The surface covered by the antibody Fv lay on a bacterial VOC domain-containing protein and comprised the end of a strand, a proline-containing loop, the following helix and neighbouring loops.

Target sequence: MHKVEHIGIAVKDLASANELFSKLLHTKPYKTETVESEAVSTSFFAVGDTKIELLEATAPDSAIAKFIEKRGEGIHHIA

Starting design: VH: QVQLQHSGGGLEQPGGSLRISCAASGFTIIDSFMSWVRQAPGKGLQWVSTIKVRSGTTHYADSVRGRFTVSRDTSKNMVYLQMNSLRVEDTALYYCVKWDVRNNFWGQGTLVTVSS VL: DIQMTQSPATLSVSPGETVTLSCRASQSVDDSLAWYRHKAGQAPMILVSGASNRASGAPARFSGSGYGTEFTLTITSLQSEDFAVYYCLQSKGIPFTFGQGTKVEVK

Backbone model:
């Protein structure tokens, strides 16, 4: 792996996770969006050249909802 | 025991407004997705809206977007559907649904009739 | 929107028979497919979630299969309570969409 472009982290509650990561990273998310067709809300943090993406499911049976049900909150993907 | 108790149905005129309610017992709604599904007379099931209770994030079918609002009151363990600008085609039996990833539970429904 | 098409529209069968109902999606829904039984005068009951996972409380005679765009529900040894309308539902994408239903009626 030559470069980590982003890390996607599944979270149950985006508002709480945004507060936590804002404190940890000393910055606010530069973008928060909801993509209805994917049933996901995402907050984006910049950490140098790497993005941290916090991912919240907004509907049941979405990929993020299934991930959390099976494994809990955590790293969903690295790219 | 999960139970979903409906209230607030009835008769309304086109252009009118109505609020229907769903009281949950046997679980707290905070960690649930709560949905409304309706069935018009002689028709199949139609999804209407979903709310992720914890965040308040909502989704709506196109046929009701801008006219209906789903909301919740976690302290009362209640979900609501505010229906504005009612149309005759909104006439249906409305179900409140607790929607888990692997299972869901349905209330018995409340009838909303829109007619002049 | 993802359209769900069920077939047949109506099925006339006798108690004790085994039947297979079909549901087709206009685009892939992966395994985000549920089946419901809806008896007159009652709330719908989920039978299968995730295409093939029998729901808690659903009788063992119900089984689902499929992935992507083609799905089936099999009911072995039909009971009197199985004469009802059956719906499939995709929950891959918003808006969530039901099929139009298959009515299973006594012959």
């Amino acid at each position: 792996m030559h470069k980590v472009e982003h890390i996607g982290i599944a979270v149950k509650d985006l508002a709480s996770a945004n507060e936590l990561f804002s404190k940890l990273l000393h910055t606010k998310p530069y973008k928060t969006e909801t993509v209805e067709s994917e049933a996901v809300s995402t907050s984006f943090f910049a950490v140098g050249d790497t993005k941290i993406e916090l991912l919240e499911a907004t509907a049941p049976d979405s990929a993020i909802a299934k991930f959390i049900e099976k494994r809990g909150e955590g790293i969903h993907h690295i790219a | 025991q999960v139970q979903l108790q409906h209230s607030g149905g009835g008769l309304e005129q086109p252009g009118g407004s109505l609020r229907i309610s769903c009281a949950a017992s046997g679980f707290t709604i905070i960690d649930s997705f709560m949905s409304w599904v309706r069935q018009a007379p002689g028709k199949g099931l139609q999804w209407v809206s979903t709310i992720k209770v914890r965040s308040g994030t909502t989704h709506y079918a196109d046929s009701v977007r801008g006219r209906f609002t789903v909301s919740r009151d976690t302290s009362k363990n209640m979900v609501y559907l505010q229906m504005n600008s009612l149309r005759v085609e909104d006439t249906a039996l409305y179900y409140c649904v607790k929607w888990d990833v692997r299972n869901n539970f349905w209330g018995q429904g409340t009838l909303v009739t829109v007619s002049s | 929107d993802i359209q769900m098409t069920q077939s047949p529209a109506t099925l006339s069968v006798s108690p004790g028979e085994t039947v297979t109902l079909s549901c087709r999606a206009s685009q892939s829904v992966d395994d985000s497919l549920a089946w419901y039984r809806h008896k007159a005068g009652q709330a719908p009951m989920i039978l299968v979630s995730g295409a093939s996972n029998r729901a808690s409380g659903a009788p063992a005679r119900f089984s689902g299969s499929g992935y992507g765009t083609e799905f089936t529900l099999t009911i072995t040894s039909l009971q009197s309570e199985d004469f009802a309308v059956y719906y499939c539902l995709q929950s891959k994408g918003i808006p969530f969409t039901f099929g139009q239903g298959t009515k299973v009626e006594v012959k």

Numbering is sequential along each chain; binder residues are labelled VH or VL, and unlabelled residues are the target's. Initially, VH F33, VH W99 and VL F96 surrounded P60, with salt bridges to E36, E56, K66 and E69 further out. All structures and binding outcomes were computed, and none was measured.

## Mutant 1

Engineered into the starting design, VH S55->A tightened predicted binding, making this mutant the incumbent. Serine and alanine both only grazed E56 from CDR-H2, so the contacts did not explain the gain.

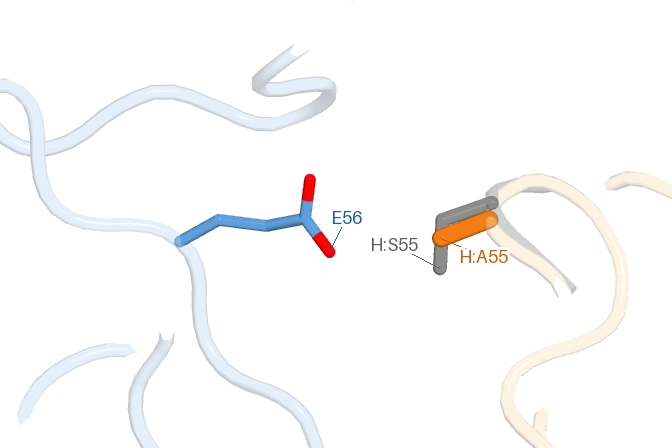
VH S55->A beside E56, with the old side chain gray, the new one orange and target residues blue. Here and below, any dashes link polar atoms that lie close in one sampled model; the discussion ignores those that don't recur across predictions.

## Mutant 2

With VH F33->W/VH D100->G in place, predicted binding fell sharply, and the incumbent stayed. The CDR-H1 phenylalanine had rested against T58, A59 and P60, while the CDR-H3 aspartate had brushed P60. The mutant could not be placed reliably, and neither replacement could be blamed individually.

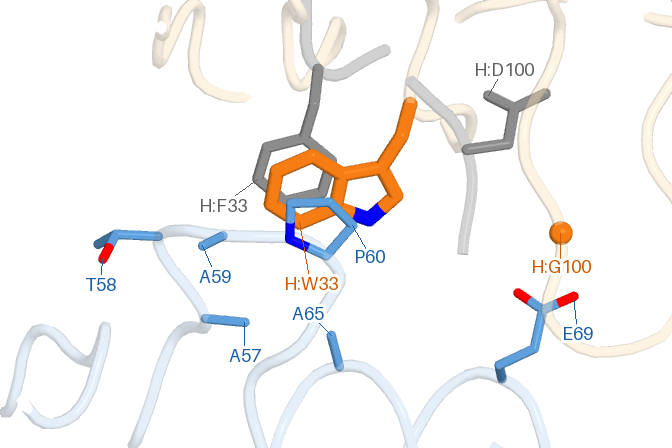
VH F33->W/VH D100->G with A57 to P60, A65 and E69.

## Mutant 3

Set against the incumbent, VH F33->W/VL S32->Y was far inferior in modelled binding and was dropped. It enlarged both the ring lying on T58 to P60 and the CDR-L1 residue that had hydrogen-bonded to K66. No dependable model of the complex emerged to explain the loss.

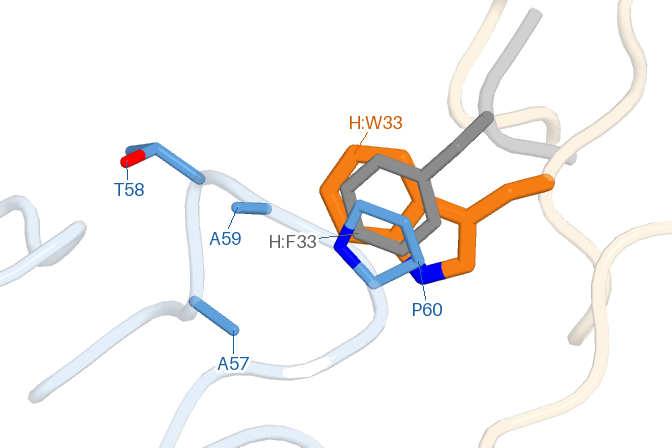
VH F33->W with A57, T58, A59 and P60.

## Mutant 4

The computed verdict on VH F33->N/VL S91->Y was greatly reduced binding, and the pair was discarded. Asparagine removed the aromatic face covering T58 to P60, while bulky tyrosine replaced a CDR-L3 serine hydrogen-bonded to D61. Either could have been disruptive, but the mutant's binding geometry remained uncertain.

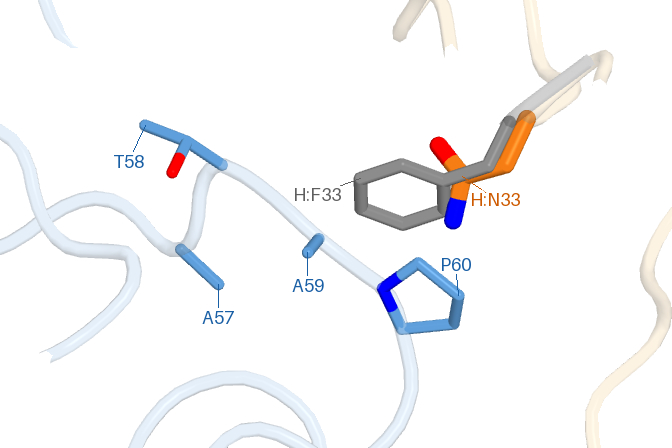
VH F33->N laid onto the earlier design's pose, with A57 to P60.

## Mutant 5

Versus the incumbent, VH K52->R was predicted to be much the weaker binder and was set aside. The CDR-H2 lysine had formed a salt bridge with E56 and hydrogen bonds to the backbones of K12 and A57. Arginine kept the charge but yielded no reliable placement, suggesting that its broad guanidinium group fitted this site poorly.

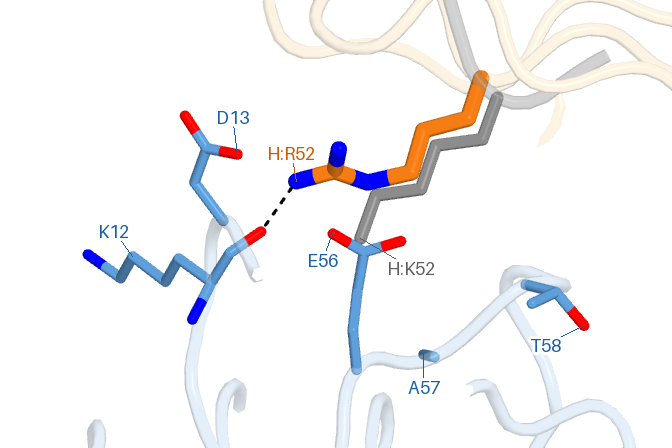
VH K52->R with K12, D13 and E56 to T58.

## Mutant 6

For VL S32->P, the predicted verdict was severely worsened binding, leaving the incumbent unchanged. Proline lacks the hydroxyl through which serine could bond to K66, and may also have distorted CDR-L1. The complex was too uncertain to distinguish these explanations.

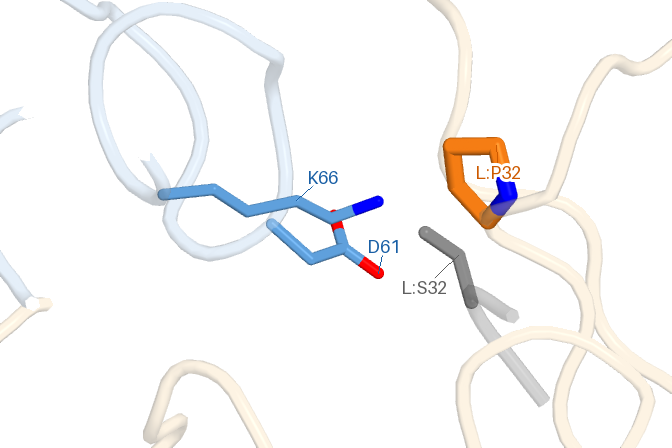
VL S32->P with D61 and K66.

## Mutant 7

Introduced into the incumbent, VH F33->W/VH T57->I tightened predicted binding, and both were carried forward. Tryptophan kept the packing on T58 to P60 and reached A57, while isoleucine in CDR-H2 retained T58 and added E56. Elsewhere, VH D31 gained a salt bridge with K12, VH R54 came near that like charge, and VH H59 lost E36. Broader nonpolar contact plausibly helped, although the earlier tryptophan mutants suggested that the benefit depended on the accompanying residues.

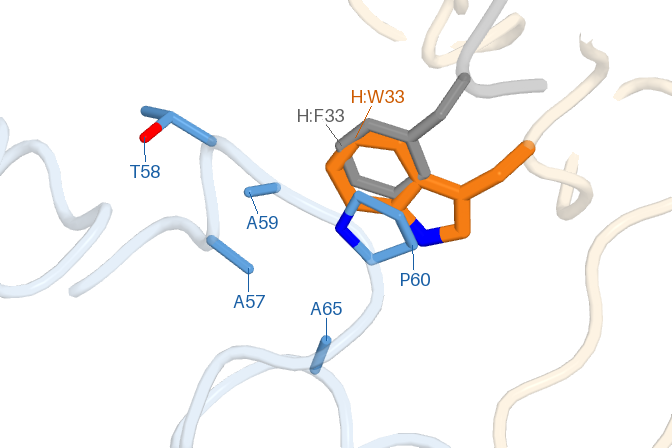
VH F33->W with A57 to P60 and A65.

## Mutant 8

With VH A55->S/VL S32->Y in place, predicted binding rose, giving a new incumbent. The restored serine hydrogen-bonded to E56, which alanine had only skimmed. VL S32 had by then lost steady contact, whereas tyrosine lay against D61 and K66. Either replacement could have supplied the gain. The aromatic pair that fared badly in mutant 3 was thus accommodated alongside VH S55 and VH I57.

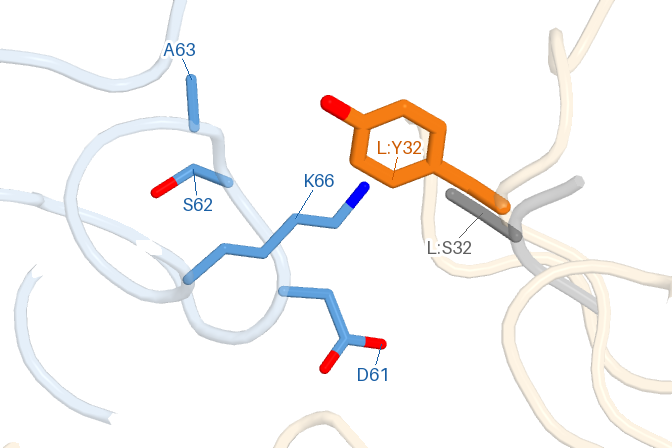
VL S32->Y with D61, S62, A63 and K66.

## Mutant 9

Compared with the incumbent, the reversion VH W33->F was inferior in predicted binding, so tryptophan stayed. Phenylalanine still covered T58 to P60 but missed A57. VH T50 also lost P60, and VH V101 lost its backbone hydrogen bond to E69. This isolated a benefit of tryptophan in this background, probably from its wider ring system.

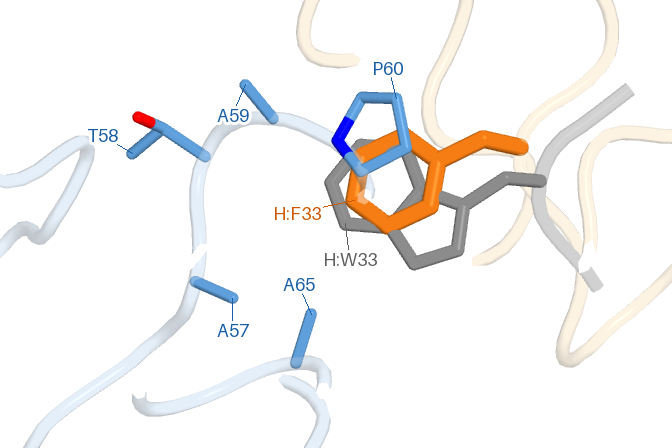
VH W33->F with A57 to P60 and A65.

## Mutant 10

The modelled verdict on VL S91->P was reduced binding, and serine was retained. Proline still touched D61 but made no hydrogen bond, suggesting that this carboxylate favored a donor.

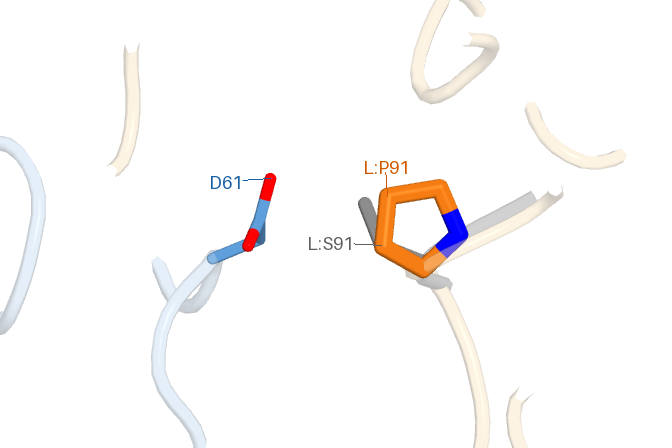
VL S91->P beside D61.

## Mutant 11

Relative to the incumbent, VH R54->E/VH I57->L was expected to bind far more weakly and was rejected. Glutamate in CDR-H2 removed a positive charge near K12 but lost arginine's contact with D13, which may have repelled it. Leucine, like isoleucine, rested on T58. Packing also disappeared between VH D31 and K12, VH T50 and P60, and VL Y32 and K66. Neither replacement was tested alone.

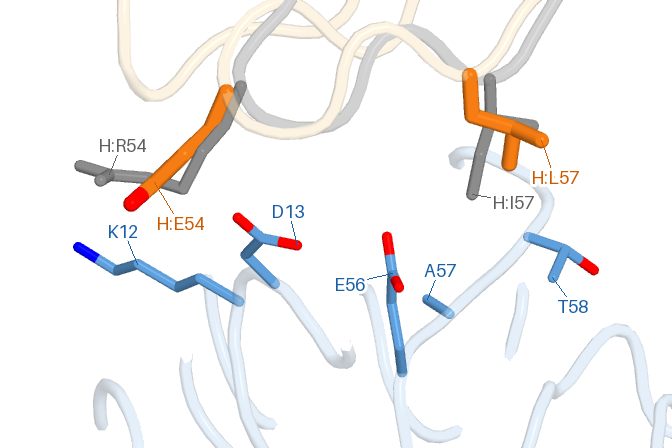
VH R54->E/VH I57->L with K12, D13 and E56 to T58.

## Mutant 12

For VH D100->K/VH R102->G, predicted binding held about steady, and the incumbent remained. Lysine packed against E69, replacing an aspartate near that like charge, while glycine removed a CDR-H3 arginine that by then scarcely reached E69. Relieving the apparent repulsion brought no net gain.

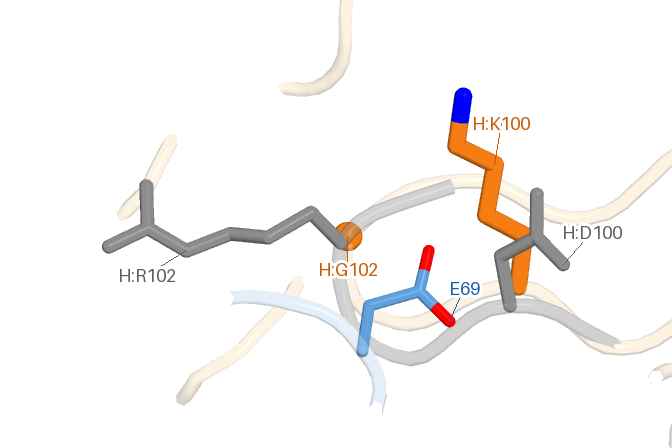
VH D100->K/VH R102->G beside E69.

## Mutant 13

Built into the incumbent, VH T58->K/VH D100->K roughly preserved predicted binding and was not adopted. Neither threonine nor lysine at VH 58 engaged the target consistently. VH K100 again met E69, and VH V101 gained contact with D61. Together with mutant 12, this suggested that charge at VH 100 mattered little.

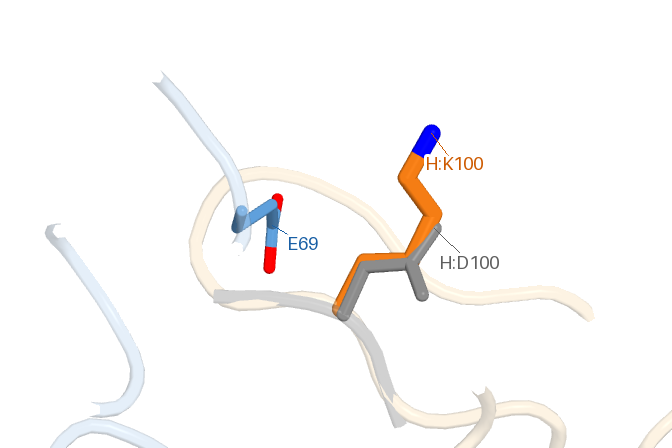
VH D100->K beside E69.

## Mutant 14

With VL S91->G in place, computed binding fell steeply, and serine again stayed. Glycine lost the hydrogen bond and nearly all contact with D61, and VH T50 left P60; a new hydrogen bond between VL Y32 and K66 did not compensate. The milder loss with proline suggested that packing or loop rigidity also mattered here.

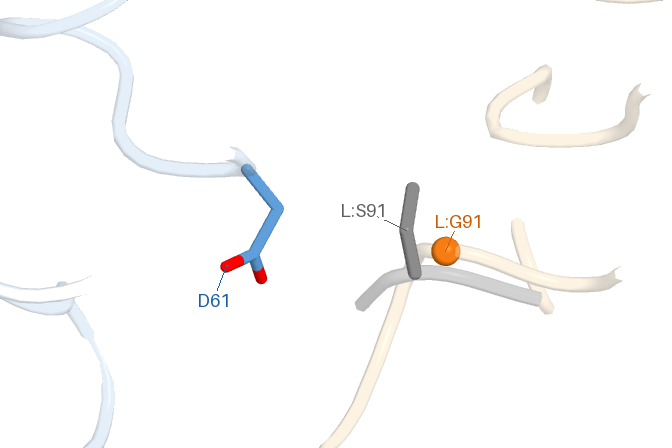
VL S91->G beside D61.

## Mutant 15

Set against the incumbent, VH R54->H/VL D31->E was inferior in predicted binding and was not kept. Histidine maintained the packing on K12 and D13, and glutamate preserved the CDR-L1 salt bridge with K66. The contacts therefore left the decline unexplained.

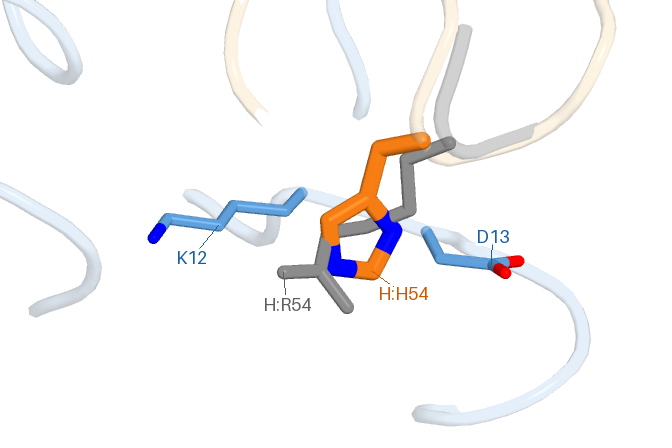
VH R54->H with K12 and D13.

## Mutant 16

The predicted verdict on VH R54->Y/VH V101->R was reduced binding, so the incumbent stood. Tyrosine still covered K12 and D13. In CDR-H3, valine had packed against K66 and E69 and hydrogen-bonded to E69 through its backbone; arginine lost E69 and brought positive charge beside K66. Other residues lost packing on K12, P60 and D61. Repulsion was a plausible cause, although the replacements were not separated.

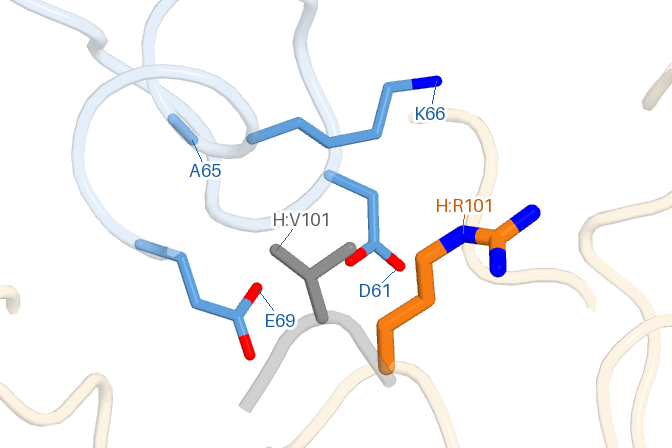
VH V101->R with D61, A65, K66 and E69.

## Final design and target preferences

Mutant 8 was the best overall, with predicted binding far stronger than that of the starting design. Its net replacements were VH F33->W/VH T57->I/VL S32->Y, since VH 55 had returned to serine.

Final design: VH: QVQLQHSGGGLEQPGGSLRISCAASGFTIIDSWMSWVRQAPGKGLQWVSTIKVRSGITHYADSVRGRFTVSRDTSKNMVYLQMNSLRVEDTALYYCVKWDVRNNFWGQGTLVTVSS VL: DIQMTQSPATLSVSPGETVTLSCRASQSVDDYLAWYRHKAGQAPMILVSGASNRASGAPARFSGSGYGTEFTLTITSLQSEDFAVYYCLQSKGIPFTFGQGTKVEVK

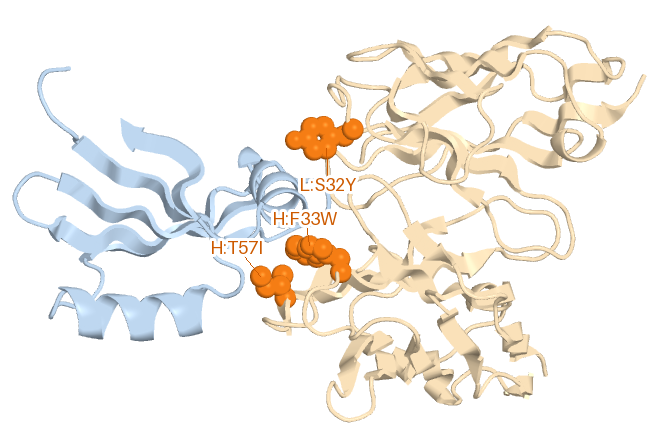
The final complex, with the target pale blue, the binder pale orange and side chains differing from the start as orange spheres.

The predictions favored aromatic cover over A57 to P60, supplied by VH W33 with VH W99 and VL F96, and flanked by nonpolar VH I57 on T58 and aromatic VL Y32 on D61 and K66. The tryptophan at VH 33 and tyrosine at VL 32 appeared in improved designs only alongside VH I57.

Around this core, the models favored lysine at VH 52 for E56 and the nearby backbone, and a small hydrogen-bond donor at VL 91 for D61. The best design also paired VH D31 with K12 and VL D31 with K66. The predictions argued against arginine at VH 52, proline at VL 32, and proline or glycine at VL 91. Less certainly, because the evidence came from paired replacements, they disfavored losing the ring at VH 33, replacing VH R54, or placing a positive charge at VH 101 beside K66.